The starting design is a 121-residue nanobody modelled against the β-strands of a YggU family protein. Its CDR3 supplies most of the interface, with further contacts from CDR1, CDR2 and the framework. All structures and binding effects described here are computed predictions, and none comes from experiment.

Target sequence: MLRLLPQSLPKSASKLTPLYTLYLSCNTKPGARRPLPANASGTITAMRDDKVDVSVSAPPKDGEANTAVRRVFAKVFNTAPSNVEVIRGEKSREKVLRIEDLVLDFGRRELSGEERIEEGLRIVKGKLREHCL

Starting nanobody: QVQLQESGGGLVQAGGSLRLSCAASRSISSMVRLNWYRQPPGMQRELVATISARGTTSYADSVKGRFTISRDRARNTVYLQMNSLKPEDTGVYYCNALELPGNTVELIDYWGQGTQVTVSS

Structure prediction before any mutation:
Amino acid sequence: MLRLLPQSLPKSASKLTPLYTLYLSCNTKPGARRPLPANASGTITAMRDDKVDVSVSAPPKDGEANTAVRRVFAKVFNTAPSNVEVIRGEKSREKVLRIEDLVLDFGRRELSGEERIEEGLRIVKGKLREHCL
Amino acid sequence: QVQLQESGGGLVQAGGSLRLSCAASRSISSMVRLNWYRQPPGMQRELVATISARGTTSYADSVKGRFTISRDRARNTVYLQMNSLKPEDTGVYYCNALELPGNTVELIDYWGQGTQVTVSS
């Protein structure tokens, strides 16, 4: 599941890039059997239409696994781990993440609110694919 | 399951105000997002306003400064206060709730049946 929603805009900065909230489902695999990249706590191993597969070195029921998953997506979206929360499945292999304060670059295109959501999801999927082994 | 019922629509002159209500059949405390959509005549349904579980709000550019989304958790009700209404605001307004149930990792949408808003010039 990938769901992109608008977030509140700064009132004083009418030309600044608007912020978005992303809901993302992922499936985690503990104790990675495949080599992880050097110094990585986890990595994206597959993308499916409705879920992202993530391999982590920590057990899925451990707080370290949640931290690893948050870092994976913080890196994908070039944001702080504090903007990435595990809102469901903290002790499960199946997790739902909420990514707040997401900045998306639409370039100089004039887009409606609906068009921004559609284009924003394309950008999100592109970033996920770029980080998939 | 959640049932959503909109009310408060009707005919209003341009410059007027309406307050839409959306009553939920049970607690809305498990909802991660509450939304108002509208469908103008002959057009696609569009997101108008959203409120997060933490109370953060956002609005379509066309309604900013005129519309306010709010909720009353004690009454399981979502509101849309619509001020300075324009003929372009005419359409069917839909309440939408996004739930992440406590024992699942699936995000579930619930939709109301809609309420008509007509703004005359």
């Amino acid at each position: 599941m990938l769901r992109l929603l608008p977030q509140s805009l700064p009132k004083s900065a009418s030309k600044l890039t608007p912020l978005y909230t992303l809901y993302l489902s992922c499936n985690t695999k503990p104790g990675a059997r495949r080599p992880l990249p050097a110094n990585a706590s986890g990595t994206i191993t597959a993308m499916r239409d409705d879920k992202v597969d993530v391999s982590v070195s920590a057990p899925p029921k451990d707080g370290e696994a949640n931290t690893a998953v948050r870092r994976v997506f913080a890196k994908v979206f070039n944001t702080a781990p504090s903007n990435v929360e595990v809102i469901r499945g903290e002790k499960s292999r199946e997790k739902v993440l909420r990514i707040e304060d997401l900045v998306l670059d639409f370039g100089r295109r004039e887009l409606s609110g609906e068009e921004r959501i559609e284009e924003g999801l394309r950008i999100v999927k592109g970033k996920l694919r770029e980080h998939c082994l | 399951q959640v049932q959503l019922q909109e009310s408060g629509g009707g005919l209003v002159q341009a410059g007027g105000s309406l307050r839409l209500s959306c009553a939920a059949s049970r607690s809305i405390s498990s909802m991660v997002r509450l939304n108002w959509y509208r469908q103008p005549p002959g057009m696609q349904r569009e997101l108008v306003a959203t409120i997060s579980a933490r109370g953060t709000t956002s609005y379509a550019d066309s309604v900013k400064g005129r519309f306010t989304i709010s909720r009353d958790r004690a009454r399981n009700t979502v509101y849309l206060q619509m001020n300075s209404l324009k003929p372009e605001d005419t359409g069917v307004y839909y309440c939408n709730a996004l739930e992440l149930p406590g024992n699942t990792v699936e995000l579930i949408d619930y939709w109301g049946q809609g309420t008509q808003v007509t703004v005359s010039s």

Residues are numbered sequentially along each chain, not by an antibody scheme. In CDR3, L98, L100, V105 and L107 cover a target surface formed by M1, R3, L5, Y23, I87, R88, E94 and V96, while D109 pairs with target R3. In CDR1, V32 rests on target Y23 and R33 reaches target L5 and P6, the latter also touched by framework L47. R54 of CDR2 lies near target R98 and E100.

The first variant carries R54K. The original arginine forms a salt bridge with target E100 but sits close to the positive charge of target R98. The R54K variant is predicted to bind the target better and becomes the baseline, the design against which new mutations are judged. The lysine has no steady partner, while binder T104 gains a backbone hydrogen bond to target R88. In this setting, relief of charge repulsion may outweigh the lost salt bridge, although the new backbone bond could also contribute.

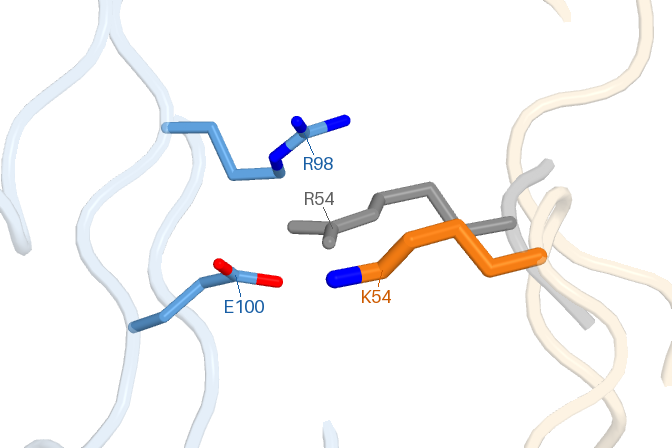
R54K near target R98 and E100, with the old side chain in gray, the new one in orange and target residues in blue. The close-ups each come from a single predicted structure, whose polar contacts are dashed; some don't hold up in repeat predictions, and the text doesn't count them.

R33K makes the same exchange in CDR1, where the arginine lies against target L5 and hydrogen-bonds to target T21 and the backbone of P6. Against the target, the R33K form is predicted to perform far worse than the baseline, and it is discarded. The binder cannot be placed reliably, so its new contacts are unknown. Lysine keeps the charge but probably cannot reproduce the several hydrogen bonds of a guanidinium group.

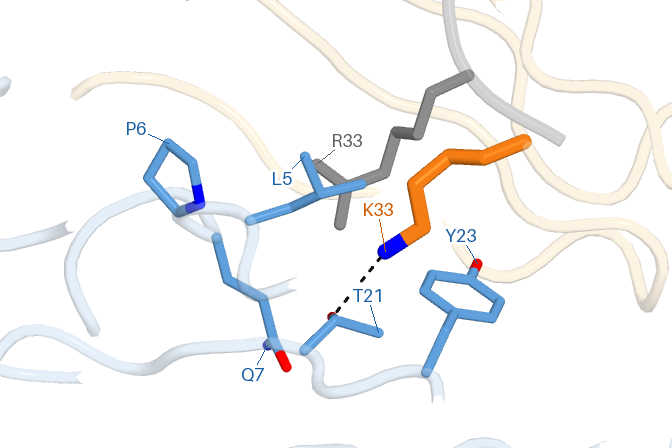
R33K with target L5, P6, Q7, T21 and Y23.

The binder is next altered by D109G, which removes the carboxylate paired with target R3. Its predicted grip is thereby loosened, and the baseline stands. Glycine makes no lasting contact and the pose shifts: binder L47 leaves target P6, and binder L100 moves from target I87 and R88 to Y23. Binder K54 and V105 pick up target E100 and M1, respectively. The salt bridge may therefore help to orient the nanobody.

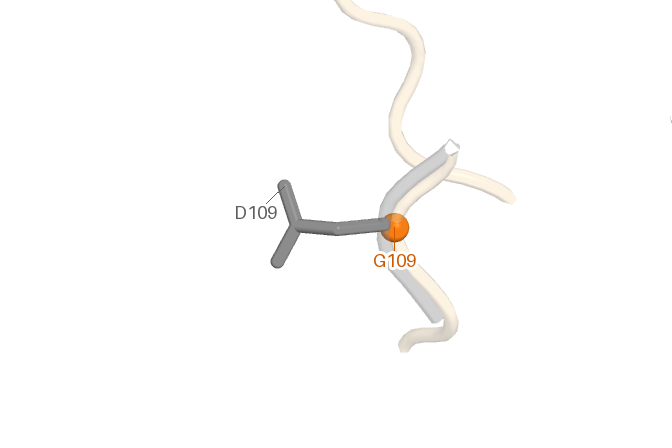
D109G, with the old binder laid onto the new pose and no target residue close enough to draw.

D109S replaces the same partner of target R3 with a small polar residue. It would seem that D109S leaves predicted affinity lower, so aspartate stays. Serine finds no steady partner, and the same contacts are gained and lost as with glycine. This points to the missing salt bridge, more than to glycine's flexibility, as the shared cause.

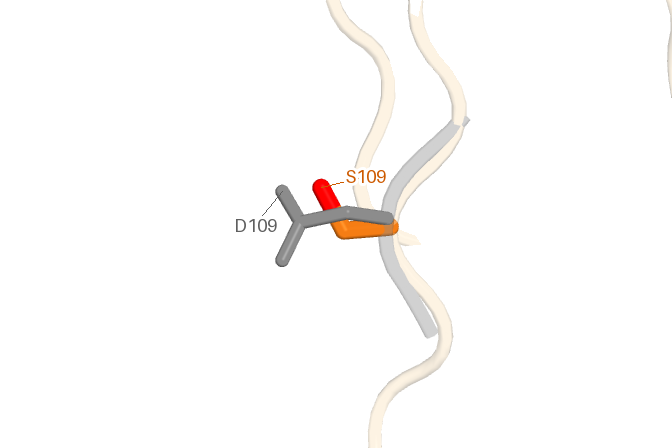
D109S, with the old binder superimposed on the new pose and no target residue near enough to show.

S52N lengthens a CDR2 side chain that has no stable contact with the target. In terms of predicted binding, the variant is greatly improved, and S52N/R54K becomes the baseline. The asparagine settles against target R98. Binder L47 and S58 now meet target Q7, and binder Y59 gains a backbone hydrogen bond to target S8, while binder V105 loses one to target S25. The longer amide plausibly reaches across a gap that serine leaves open, helping to seat this side of the nanobody.

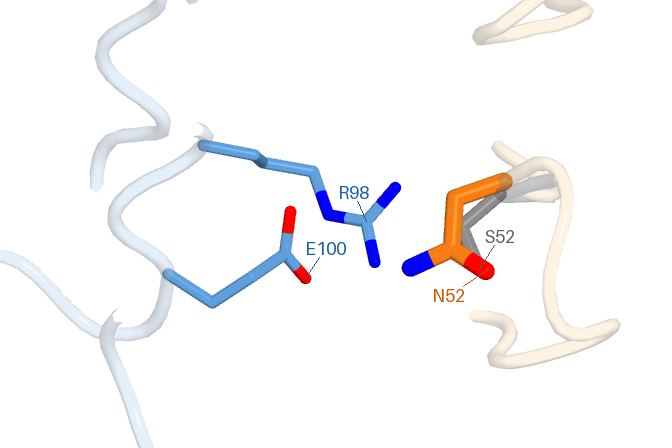
S52N near target R98 and E100, with the old binder laid onto the new pose.

G102P restricts the CDR3 backbone at a glycine that only grazes target R88. Relative to the baseline, G102P is expected to bind about the same, and it is not kept. Proline also just brushes R88, suggesting that this position lies at the rim of the interface.

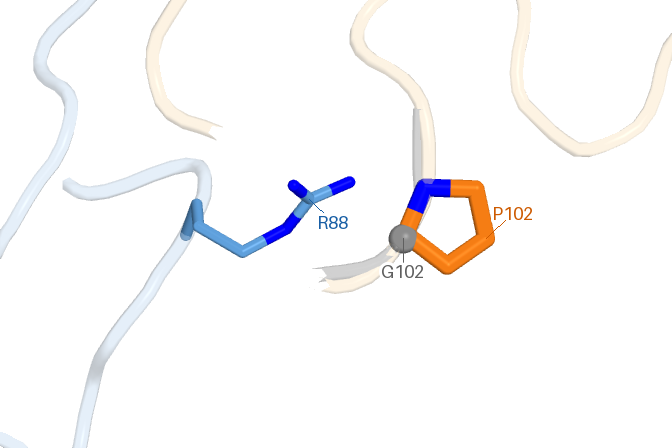
G102P beside target R88.

V32L enlarges the CDR1 residue resting on target Y23. The V32L variant is predicted to bind the target far worse, and valine is retained. Leucine still meets Y23, but binder L47 and S58 lose target Q7, and binder K54 loses a salt bridge that it makes with target E85 in the baseline. The extra bulk may wedge the neighbouring surfaces apart.

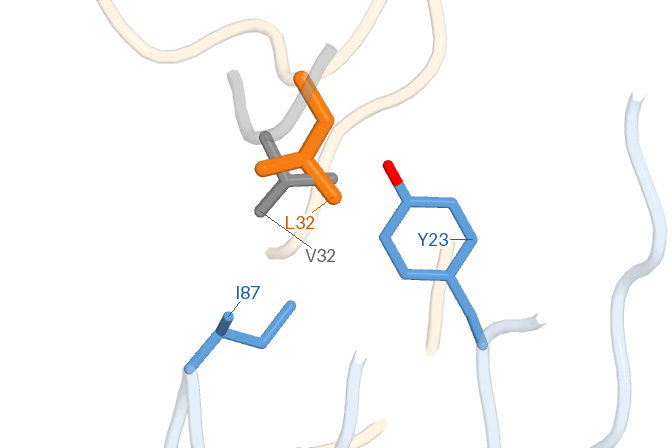
V32L with target Y23 and I87.

A53G/V105N changes two loops together. Binder A53 lightly touches target R98, and V105 lies against target S25 and V96. The A53G/V105N form is computed to perform better than the baseline, and both mutations are carried forward. G53 remains in marginal contact with target R98, while N105 only skims target M1, S25, R88 and E94. These contacts do not explain the gain. Glycine might ease the CDR2 turn, and asparagine might suit partly polar surroundings, but neither mutation can be credited alone.

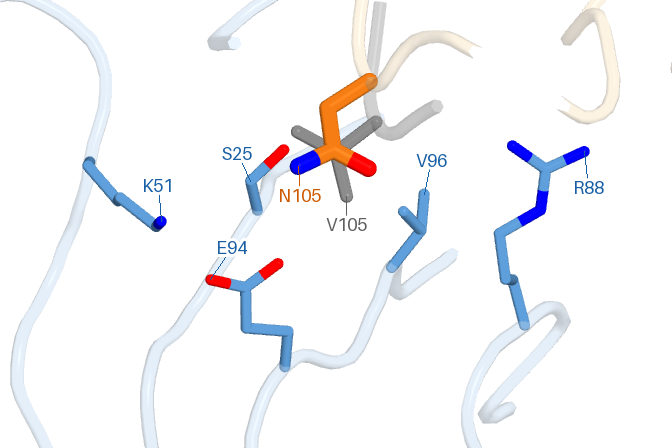
V105N among target S25, K51, R88, E94 and V96.

The binder is then altered by S30N, at a CDR1 position without a steady target contact. Its modelled grip stays about as it was, and serine remains. Asparagine likewise finds no partner, which probably accounts for the indifference. Binder L98 loses contact with target Y23 at no evident cost.

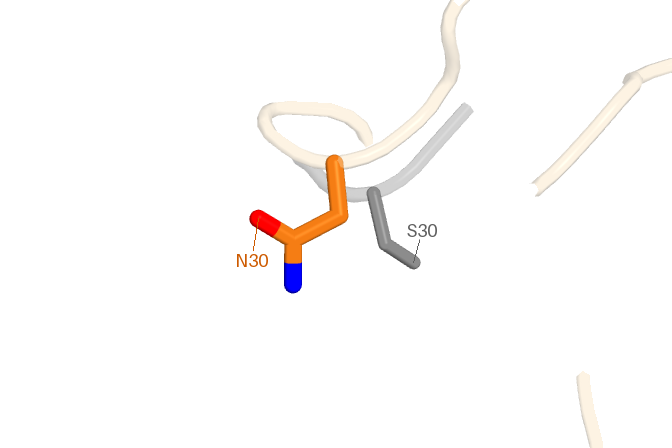
S30N, with no target residue close enough to draw.

L98M replaces a CDR3 leucine that, in the baseline, leans on target Y23. The mutation appears to leave predicted affinity where it was and is not adopted. Methionine lies against target L5 instead, so one hydrophobic contact seems to substitute for another.

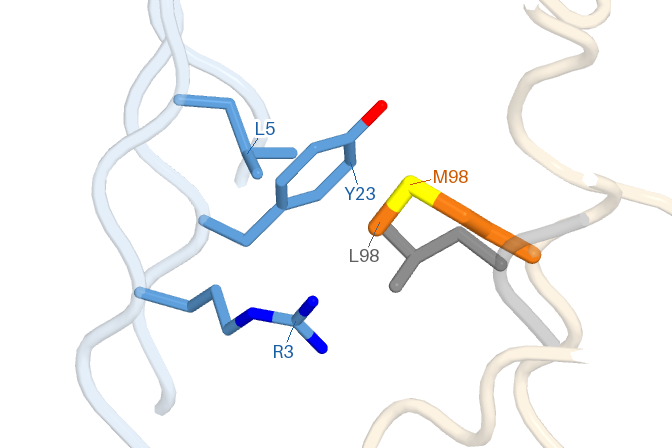
L98M with target R3, L5 and Y23.

R33K is tried again on the present baseline, where the arginine still engages target L5, T21 and the P6 backbone. Predicted binding is severely impaired, and the variant is dropped. Lysine keeps the bond to T21 and touches target Y23, but loses both L5 and P6. Binder L98 also moves from target Y23 to L5. Since a similar switch is tolerated in L98M, the lost arginine contacts are the likelier cause.

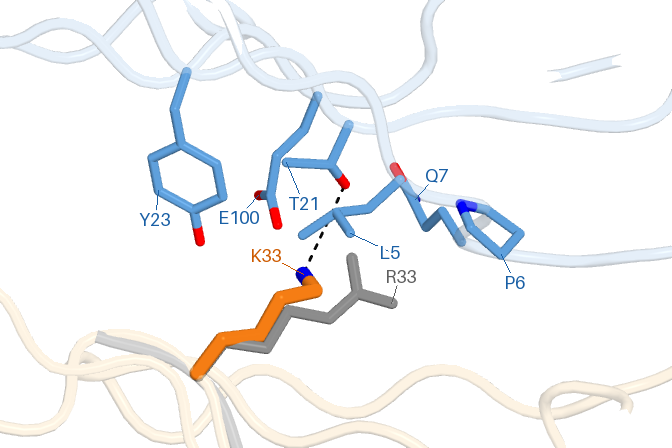
R33K with target L5, P6, Q7, T21, Y23 and E100.

R33M/G102W replaces that same hydrogen-bonding arginine together with the glycine at the edge of target R88. Relative to the baseline, the pair is predicted to bind far worse, and neither mutation is kept. Methionine contacts target L5 and Y23 without either hydrogen bond, and tryptophan scarcely reaches R88. Binder V32, L47 and N52 lose their packing against target I87, Q7 and R98, respectively. The lysine results cast suspicion on R33M, although this variant cannot separate the two mutations.

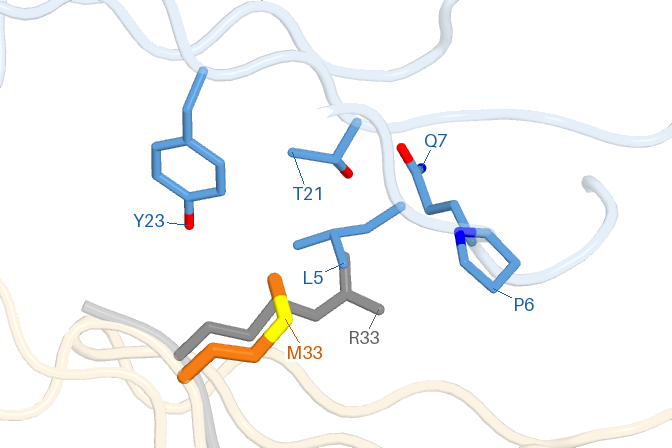
R33M with target L5, P6, Q7, T21 and Y23.

N52T shortens an asparagine that now both rests on target R98 and hydrogen-bonds to target E100. The N52T variant is expected to bind the target worse, so asparagine stays. Threonine preserves the R98 contact but not the bond to E100. As with the original serine, a short hydroxyl-bearing side chain seems to lack the reach of the amide.

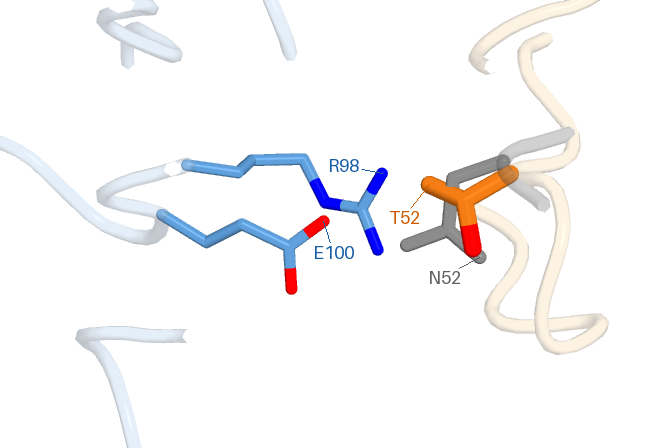
N52T beside target R98 and E100.

G102P is revisited on this baseline, whose glycine still makes only glancing contact with target R88. The G102P form performs on a par with the baseline in the prediction and is left aside. Proline makes the same faint contact, and stiffening the loop here apparently offers little.

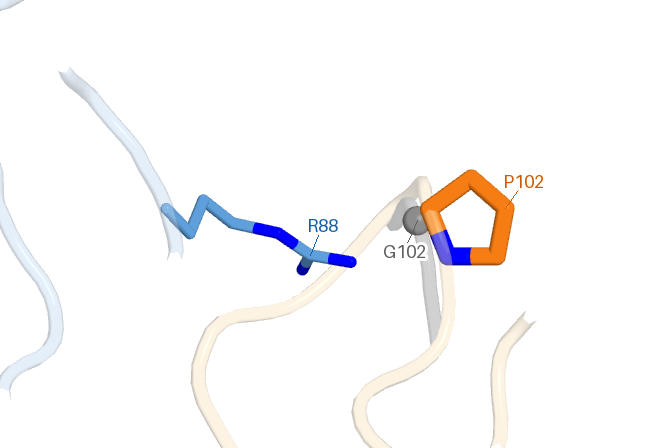
G102P near target R88.

The binder is altered by S58N, at a CDR2 serine lying against target Q7. Its computed grip is essentially unchanged, and the baseline holds. Asparagine keeps that contact and adds a hydrogen bond to Q7. The new bond may merely repay the cost of separating both groups from water.

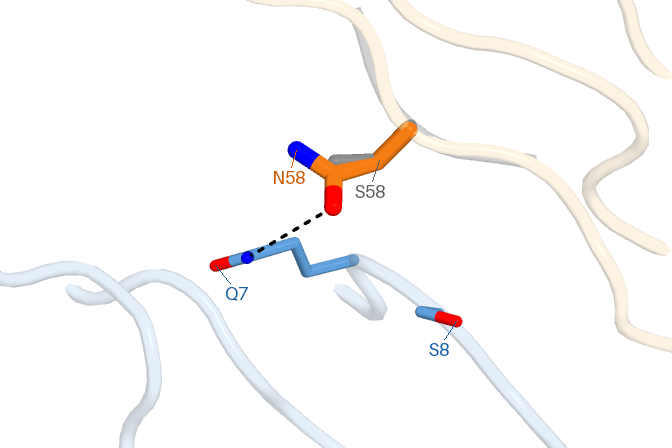
S58N with target Q7 and S8.

K54R restores the starting residue where lysine now lies against target E85 and forms a salt bridge with it. It would seem that K54R leaves predicted affinity about where it was, and lysine is retained. Arginine keeps both E85 interactions but again approaches the like charge of target R98. The earlier advantage of lysine thus appears to depend on context, and with E85 engaged either base serves.

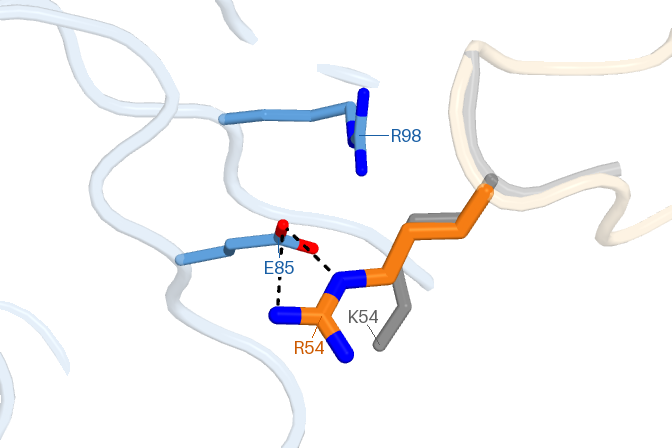
K54R with target E85 and R98.

N105D places a negative charge where asparagine skims target M1, S25, R88 and E94. Modelled binding is effectively unchanged, and the mutation is not taken up. Aspartate gains a hydrogen bond to target S25 and a salt bridge with target K51. The cost of desolvating a carboxylate, perhaps with repulsion from nearby target E94, may cancel these gains.

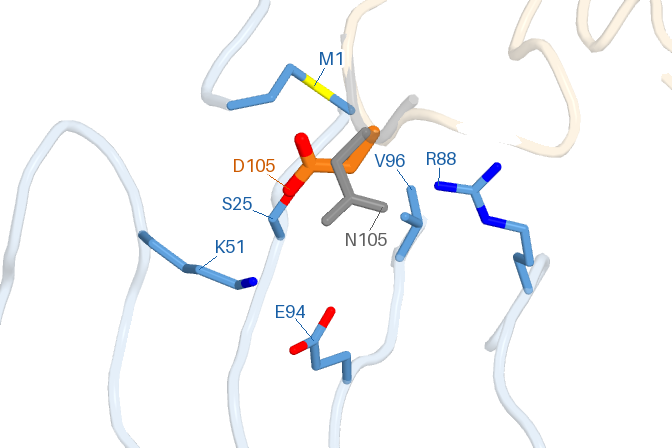
N105D among target M1, S25, K51, R88, E94 and V96.

G102W, on its own, puts a large aromatic group in place of the glycine that grazes target R88. Relative to the baseline, it is predicted to bind about the same, and glycine remains. Tryptophan hardly engages R88, consistent with a peripheral site. This tolerance implicates R33M as the damaging member of the earlier pair.

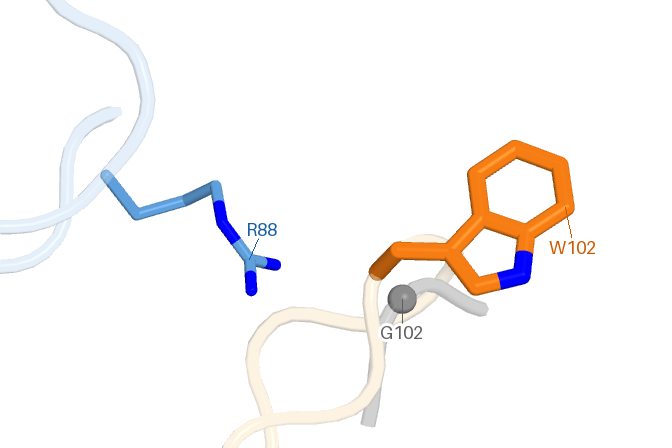
G102W beside target R88.

The best design overall is S52N/A53G/R54K/V105N. It is predicted to bind far better than the starting nanobody, and its interface is modelled with confidence.

Final nanobody: QVQLQESGGGLVQAGGSLRLSCAASRSISSMVRLNWYRQPPGMQRELVATINGKGTTSYADSVKGRFTISRDRARNTVYLQMNSLKPEDTGVYYCNALELPGNTNELIDYWGQGTQVTVSS

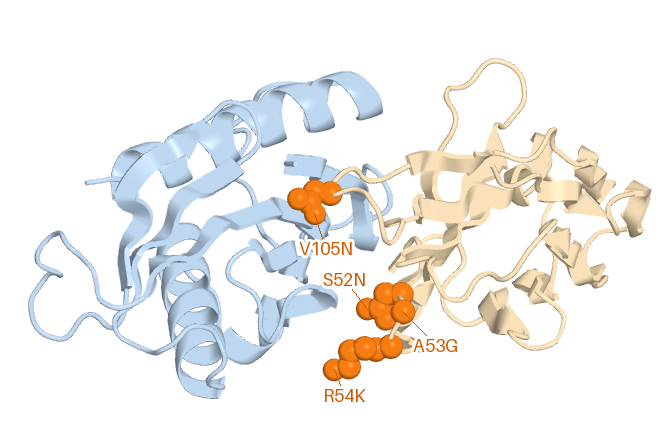
The whole final complex, with the target in pale blue, the binder in pale orange and the side chains that differ from the start as orange spheres.

For this target, the predictions favor a hydrophobic patch held in place by specific polar contacts. Binder V32, L98, L100 and L107 cover the surface around target Y23, I87 and V96, and binder L100, P101 and T104 make backbone hydrogen bonds to target R88. Binder L47, S58, Y59, D61 and S62 follow the target from P6 to K11. Among the positions varied, the clearest preferences are for arginine at 33 to span target L5, P6 and T21, a compact valine at 32, asparagine at 52 to reach target R98 and E100, and aspartate at 109 to pair with target R3. G53 and N105 are favored as a pair, and either lysine or arginine suits position 54 once it meets target E85.

Binder positions 30, 58, 98 and 102 accept the substitutions tried, as does 105 with aspartate, but an added hydrogen bond or salt bridge does not by itself raise predicted affinity. The predictions argue against replacing R33, even with lysine, and against enlarging V32, shortening N52 or removing the charge of D109.